Engineer: Which surface of our target, bacterial 6-carboxy-5,6,7,8-tetrahydropterin synthase, does the nanobody cover? Both chains are numbered sequentially, without an antibody scheme.

Target: MFEAQVRVPLSFSHRLEGFGSESQKVHEHTWDVAVTLATAALDQRGASVDFVGLKKDLAELLEPYQGKFLNDCEAFHELQPTAERIAIWVAEKLEKTYPGLIRAVTVGTGEEWARFILEGS

Starting nanobody: QVQLVESGGGLVQAGGSLRLSCAASGNDNHRGVYGWYRQTPGSQRELVATIFRDPGHSAGNTNYVDSVKGRFTISGDNAKNTVYLQMSSLKPEDTAVYYCNLREFKLQELKNPDYWGQGTQVTVSS

Structure prediction before any mutation:
Amino acid sequence: MFEAQVRVPLSFSHRLEGFGSESQKVHEHTWDVAVTLATAALDQRGASVDFVGLKKDLAELLEPYQGKFLNDCEAFHELQPTAERIAIWVAEKLEKTYPGLIRAVTVGTGEEWARFILEGS
Amino acid sequence: QVQLVESGGGLVQAGGSLRLSCAASGNDNHRGVYGWYRQTPGSQRELVATIFRDPGHSAGNTNYVDSVKGRFTISGDNAKNTVYLQMSSLKPEDTAVYYCNLREFKLQELKNPDYWGQGTQVTVSS
């Protein structure tokens, strides 16, 4: 089993109710969005993942949200845009292109992150 | 609470064809990934093919393992809540129990529940 990952930064603002007074204020983050694919197979060239294509698809998915207030975006209409919800939203959108290949999406910094795990089998 | 029911398995000569069906129950929006898996005794289930399904849109992208590319085709029928695996040019090594899987995406509930069918035997004679 091979795992392969790409990361793209997402810069945005949000606010979160129910997580304390500082979180209720609009504040900004630049978080890494990391997508992990898993496969047991290599293609005839010995590669498990097209890194360039995956990174391009992830960057294009995130581009409309760069610099946005996520609470007002359609993707999070009436949902609080937590790291967890961003992770599952990214997984959902990329599953359309990579059905059955995504194993995890991680959102956050190197020190604080949430990971949505898609367990296969 | 989705129940998946496979059908269409059986005995076939090498070079022959079979079509497997996976019917999904329930009235829920089944946005997610359908997959066909297969398993021989003493081995783990292996992925065969996947298709992304979104009820409000046309059939999504498909993926196939290399050993079946060009011989197997996965497709769906939104009106019947059914996914098919058309198997052609069958080989004895395709002999296995074939399972249907659905990994559903429910963003509002932060869930991607996983459903499995009972399996259907495919036997390819030489």

Analyst: It covers the target helix bearing I88, E92, E95 and K96, the loop around P99, and the terminal stretch from F116 onward. All structures and binding effects here are computed, with no experimental test.

Engineer: The first candidate has F52→Y in CDR2, plus L107→I and N112→I in CDR3. Binder F52 touches target E95 and K96, L107 touches L79, I88 and W89, and N112 touches F116. Does predicted binding improve?

Analyst: Yes, predicted binding improves, making this the baseline. Y52 keeps K96, I107 meets I88 and E92, and I112 covers F116 and L118. Isoleucine plausibly suits that greasy patch better than asparagine, though no mutation is isolated.

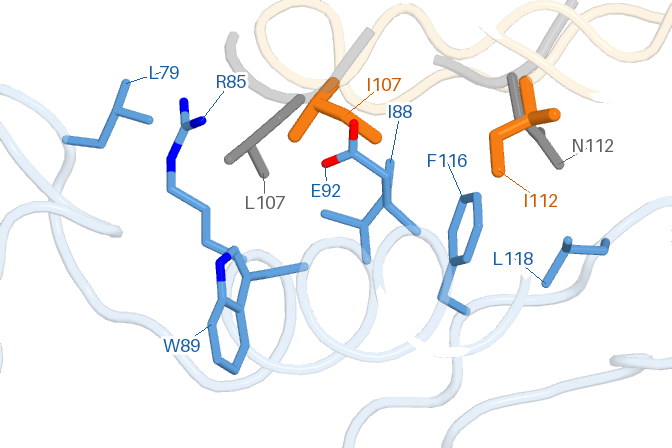
L107→I and N112→I near target I88, F116 and L118, with old side chains gray, new ones orange and target residues blue. The close-ups each come from a single predicted structure, whose polar contacts are dashed; the discussion ignores those that don't recur across predictions.

Engineer: Do I107→M, L110→V and K111→R in CDR3 help? I107 rests on target I88 and E92, L110 on R85 and I88, and K111 grazes I88.

Analyst: No, it is predicted to bind worse. No reliable pose emerges, so contacts cannot explain why.

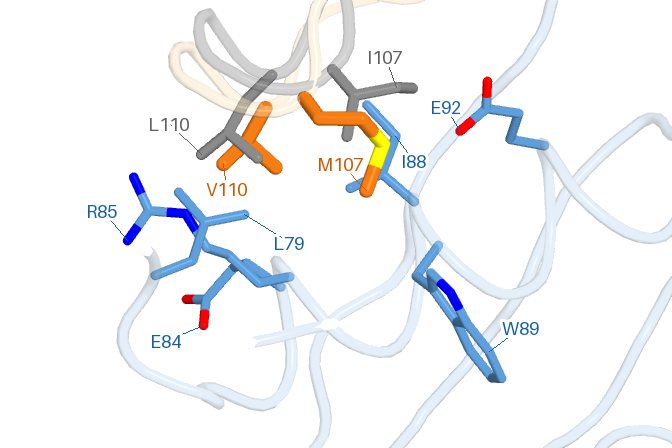
I107→M and L110→V near target R85, I88 and E92.

Engineer: Do H57→S in CDR2 and D114→N in CDR3 strengthen modelled binding? H57 has no lasting contact, and D114 brushes target E119.

Analyst: Yes, modelled binding strengthens, and both carry forward. S57 stays uninvolved, while N114 packs against E119 and hydrogen-bonds to its backbone. Removing a negative charge beside a glutamate may be what helps.

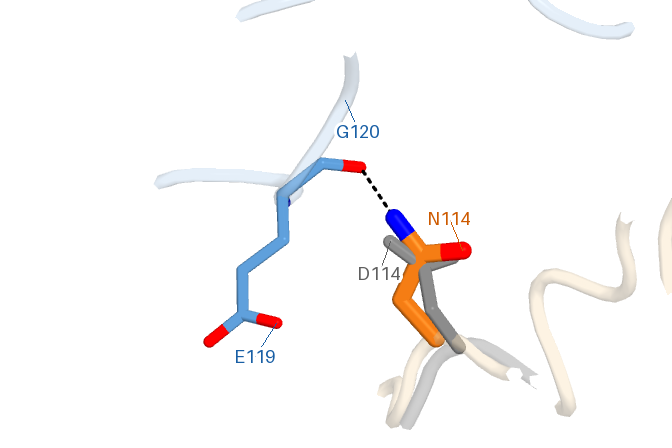
D114→N beside target E119 and G120.

Engineer: Are K111→R and N114→L expected to increase affinity? K111 still grazes target I88, and N114 has that bond to E119.

Analyst: Yes, an increase is expected, and this becomes the baseline. R111 hardly touches I88. L114 lies against E119 without the hydrogen bond, which thus seems dispensable. Binder Q108 gains a backbone hydrogen bond with target R85, though other contacts lapse, leaving the cause unclear.

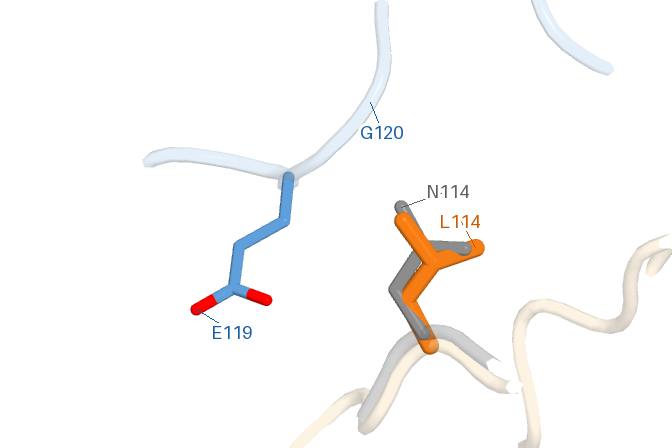
N114→L beside target E119 and G120.

Engineer: Predict the consequence of Y52→R and L114→P. Y52 leans on target K96, and L114 on E119.

Analyst: Much weaker engagement is predicted. The pose is uncertain, but arginine could repel K96, and proline could distort CDR3.

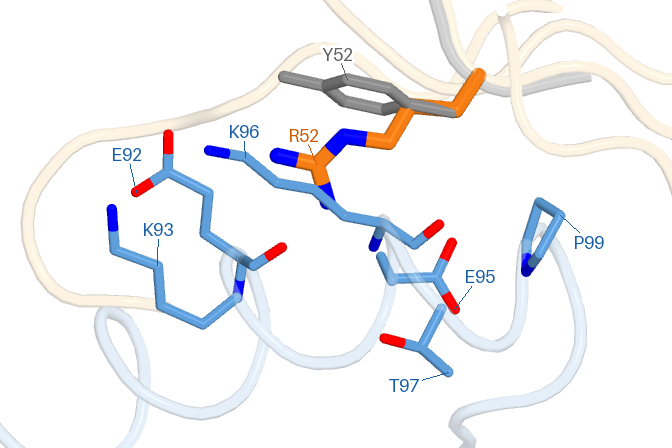
Y52→R near target E95 and K96, laid onto the earlier design's pose.

Engineer: Assume T50→V in CDR2 and F105→L in CDR3. T50 packs on target P99 and hydrogen-bonds to its backbone, while F105 lies over E92 and E95. Is binding predicted to drop?

Analyst: Yes, it is predicted to drop sharply. V50 still touches P99 but has no hydroxyl for the bond, and L105 scarcely reaches either glutamate. Either loss could matter.

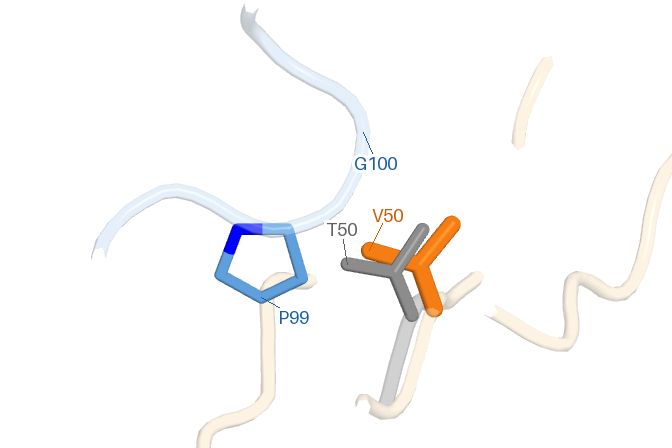
T50→V beside target P99 and G100.

Engineer: Against the baseline, do I107→D and R111→L improve computed binding? I107 contacts target I88 and E92, and R111 skims I88.

Analyst: No, computed binding declines. D107 puts negative charge near E92, a likely repulsion, and L111 finds no steady partner. Binder R103 also loses its salt bridge to target E95.

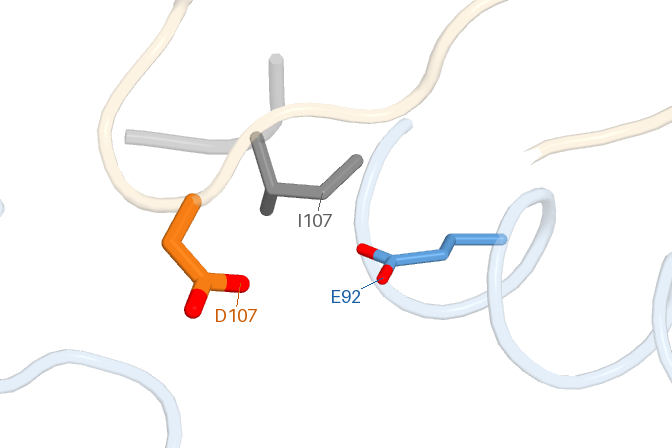
I107→D near target E92, with the old binder laid onto the new pose.

Engineer: With T50→M, R103→H and I107→R, is it predicted to bind better? T50 holds target P99, and I107 meets I88 and E92. R103, in CDR3, pairs with E95, hydrogen-bonds to the I102 and E119 backbones, and packs against G100, L118 and S121.

Analyst: No, the prediction is far worse, without a trustworthy pose. Histidine probably cannot span arginine's network, and methionine lacks threonine's hydroxyl, but the blame cannot be divided.

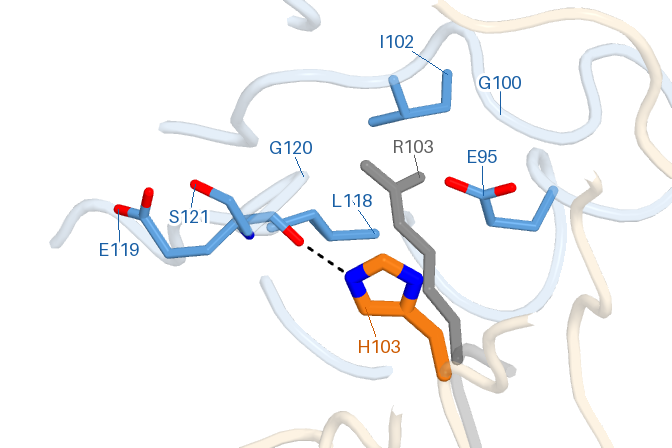
R103→H among target E95, I102, L118 and E119.

Engineer: Do V33→H in CDR1, R103→S and F105→R strengthen modelled binding? V33 touches target E95 and P99, R103 bridges to E95, and F105 covers E92 and E95.

Analyst: No, modelled binding gets much weaker, and the binder has no settled placement. Offering the glutamates an arginine at 105 apparently fails to offset the rest.

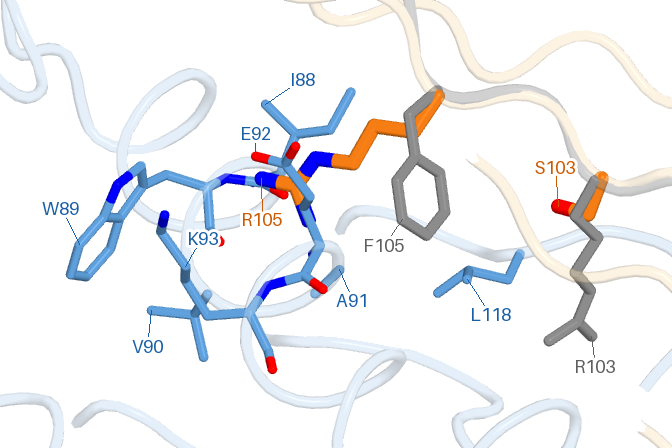
R103→S and F105→R near target E92 and L118, laid onto the earlier design's pose.

Engineer: Are R103→K and I107→F expected to raise affinity? R103 links target E95, I102 and E119, and I107 sits on I88 and E92.

Analyst: No, a decrease is expected. K103 keeps only the E119 backbone bond, while F107 packs against L79, I88 and W89. Positive charge alone seems insufficient at 103, perhaps because arginine's broad guanidinium can bond in several directions.

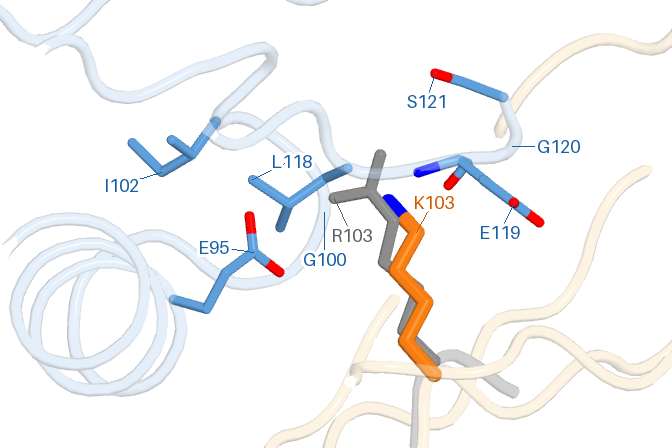
R103→K among target E95, I102 and E119.

Engineer: What follows from F105→K and I107→Y? Both old residues touch target E92, with F105 also on E95 and I107 on I88.

Analyst: Far weaker engagement is predicted, with no dependable pose. Despite the nearby acids, position 105 may need a flat ring against the helix more than a positive charge.

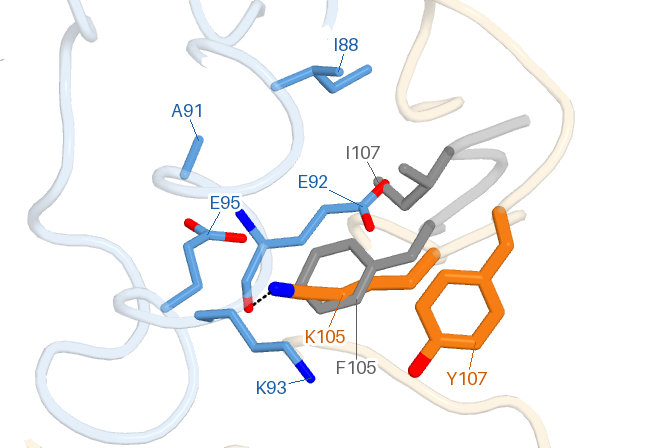
F105→K and I107→Y near target I88, E92 and E95.

Engineer: Assume L110→I and R111→D. L110 rests on target R85, and R111 barely reaches I88. Is binding predicted to drop?

Analyst: Yes, it is predicted to drop. I110 shifts to I88, and D111 makes no stable contact. Binder I107 loses I88, and R103 loses E95 and I102, suggesting that changes here unsettle the wider loop.

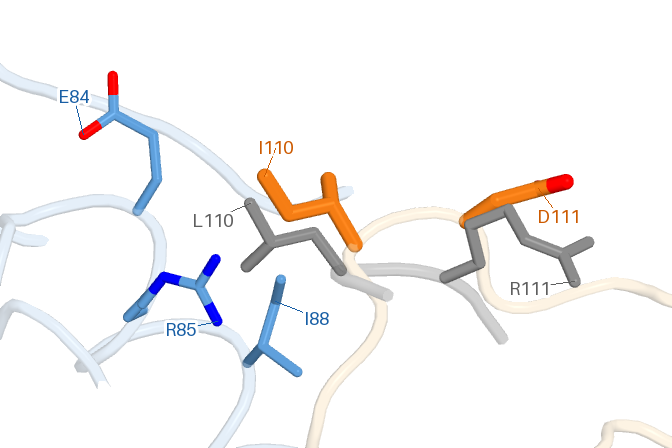
L110→I and R111→D near target E84, R85 and I88.

Engineer: Do R103→G and L110→T improve on the baseline? R103 reaches from target E95 to S121, and L110 touches R85.

Analyst: No, predicted binding declines steeply. No pose is convincing, but glycine has no side chain to supply any of arginine's bonds.

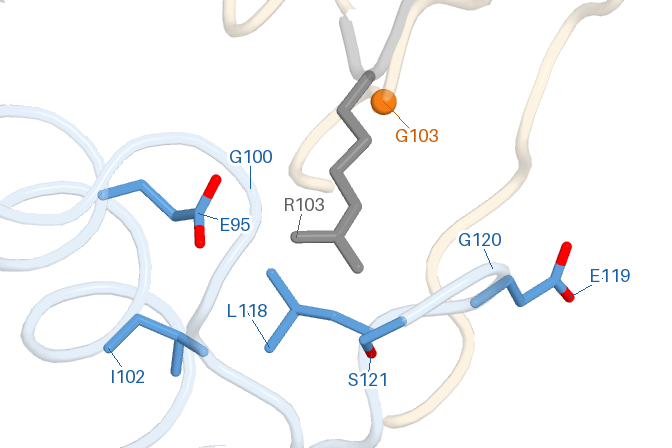
R103→G near target E95, I102 and E119, laid onto the earlier design's pose.

Engineer: Do R31→L and V33→E in CDR1 help? R31 sits near the like-charged target K96, and V33 against E95 and P99.

Analyst: No, it is predicted to bind far worse, and its placement is unresolved. Any relief near K96 may be outweighed by putting glutamate beside E95.

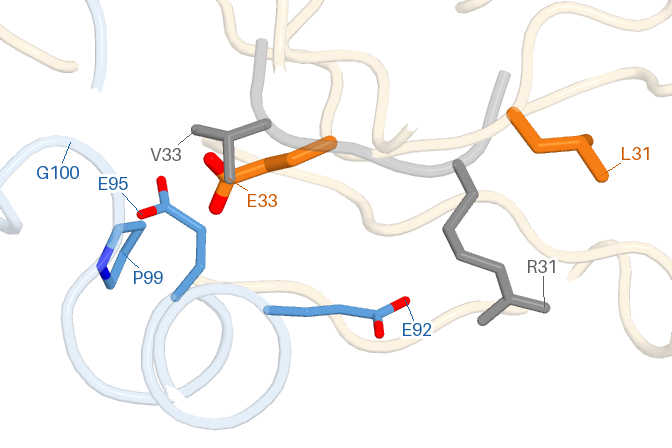
V33→E and R31→L near target E92, E95 and P99.

Engineer: Do R103→L and L114→S strengthen computed binding? Both old residues contact target E119, and R103 also holds E95 and I102.

Analyst: No, computed binding weakens. S114 still touches E119, but L103 only brushes E95, L118 and E119. Losing arginine's polar bonds is the likelier cause.

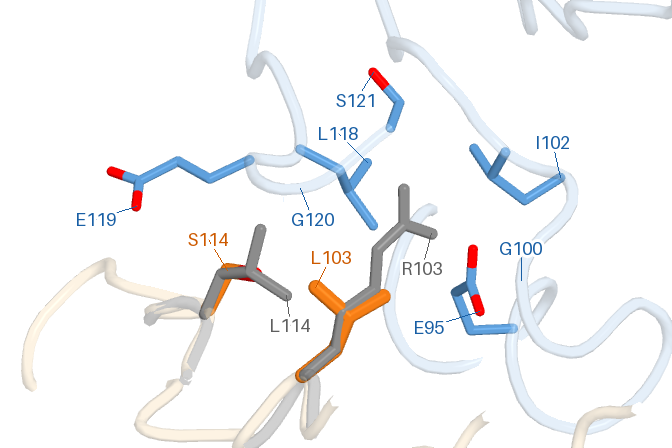
R103→L and L114→S near target E95, L118 and E119.

Engineer: Are T50→I and F105→L expected to increase affinity? T50 bonds to target P99, and F105 spans E92 and E95.

Analyst: No, a large decrease is expected, with no credible pose. Hydroxyl and ring again disappear together, so their contributions remain entangled.

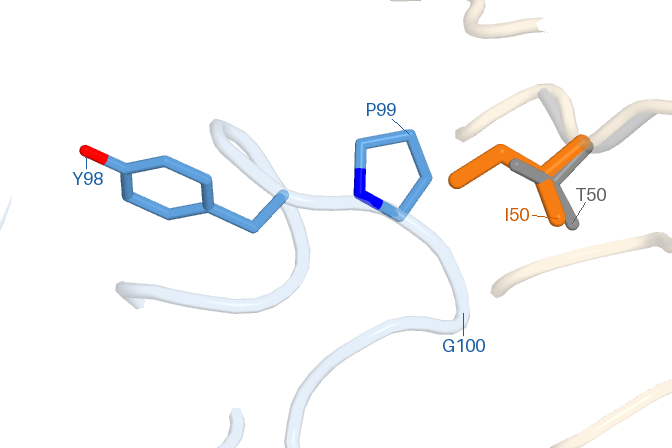
T50→I near target P99, laid onto the earlier design's pose.

Engineer: Predict the effect of R103→L, L110→F and R111→S. R103 ties into target E95, I102 and E119, L110 meets R85, and R111 skims I88.

Analyst: Much weaker engagement is expected. L103 retains only L118, S111 has no lasting partner, and binder Q108 loses its bond to R85. F110 spreads over E84, R85 and I88, but that wider packing apparently cannot replace the polar bonds.

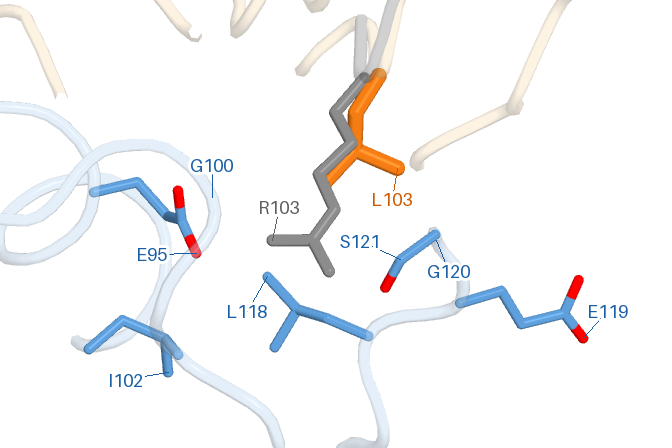
R103→L among target E95, L118 and E119.

Engineer: Which design comes out best?

Analyst: The fourth candidate, carrying F52→Y, H57→S, L107→I, K111→R, N112→I and D114→L relative to the start. It is predicted to bind far better than the starting nanobody, with a moderately confident interface.

Final nanobody: QVQLVESGGGLVQAGGSLRLSCAASGNDNHRGVYGWYRQTPGSQRELVATIYRDPGSSAGNTNYVDSVKGRFTISGDNAKNTVYLQMSSLKPEDTAVYYCNLREFKIQELRIPLYWGQGTQVTVSS

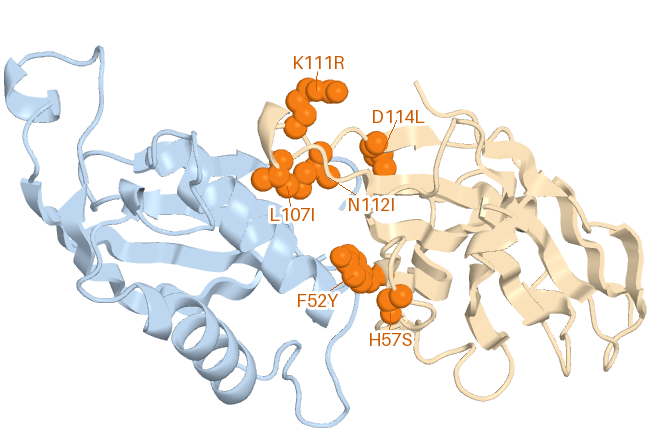
The whole final complex, with the target pale blue, the binder pale orange and side chains that differ from the start as orange spheres.

Engineer: What does this target want from a binder?

Analyst: The predictions favor arginine at binder 103, joining target E95 to the I102 and E119 backbones. They favor a hydroxyl at 50 and compact valine at 33 beside target P99, plus aromatic rings at 52 against K96 and at 105 over E92 and E95. Aliphatic side chains suit the remaining CDR3 packing: binder I107 and I112 around target I88 and F116, L110 on R85, and L114 on E119.

They disfavor acids at binder 33, 107 and 114, which face target glutamates, as well as replacing R103 or trading the rings for positive charges. Since the mutations always come in groups, each single-position preference remains an inference.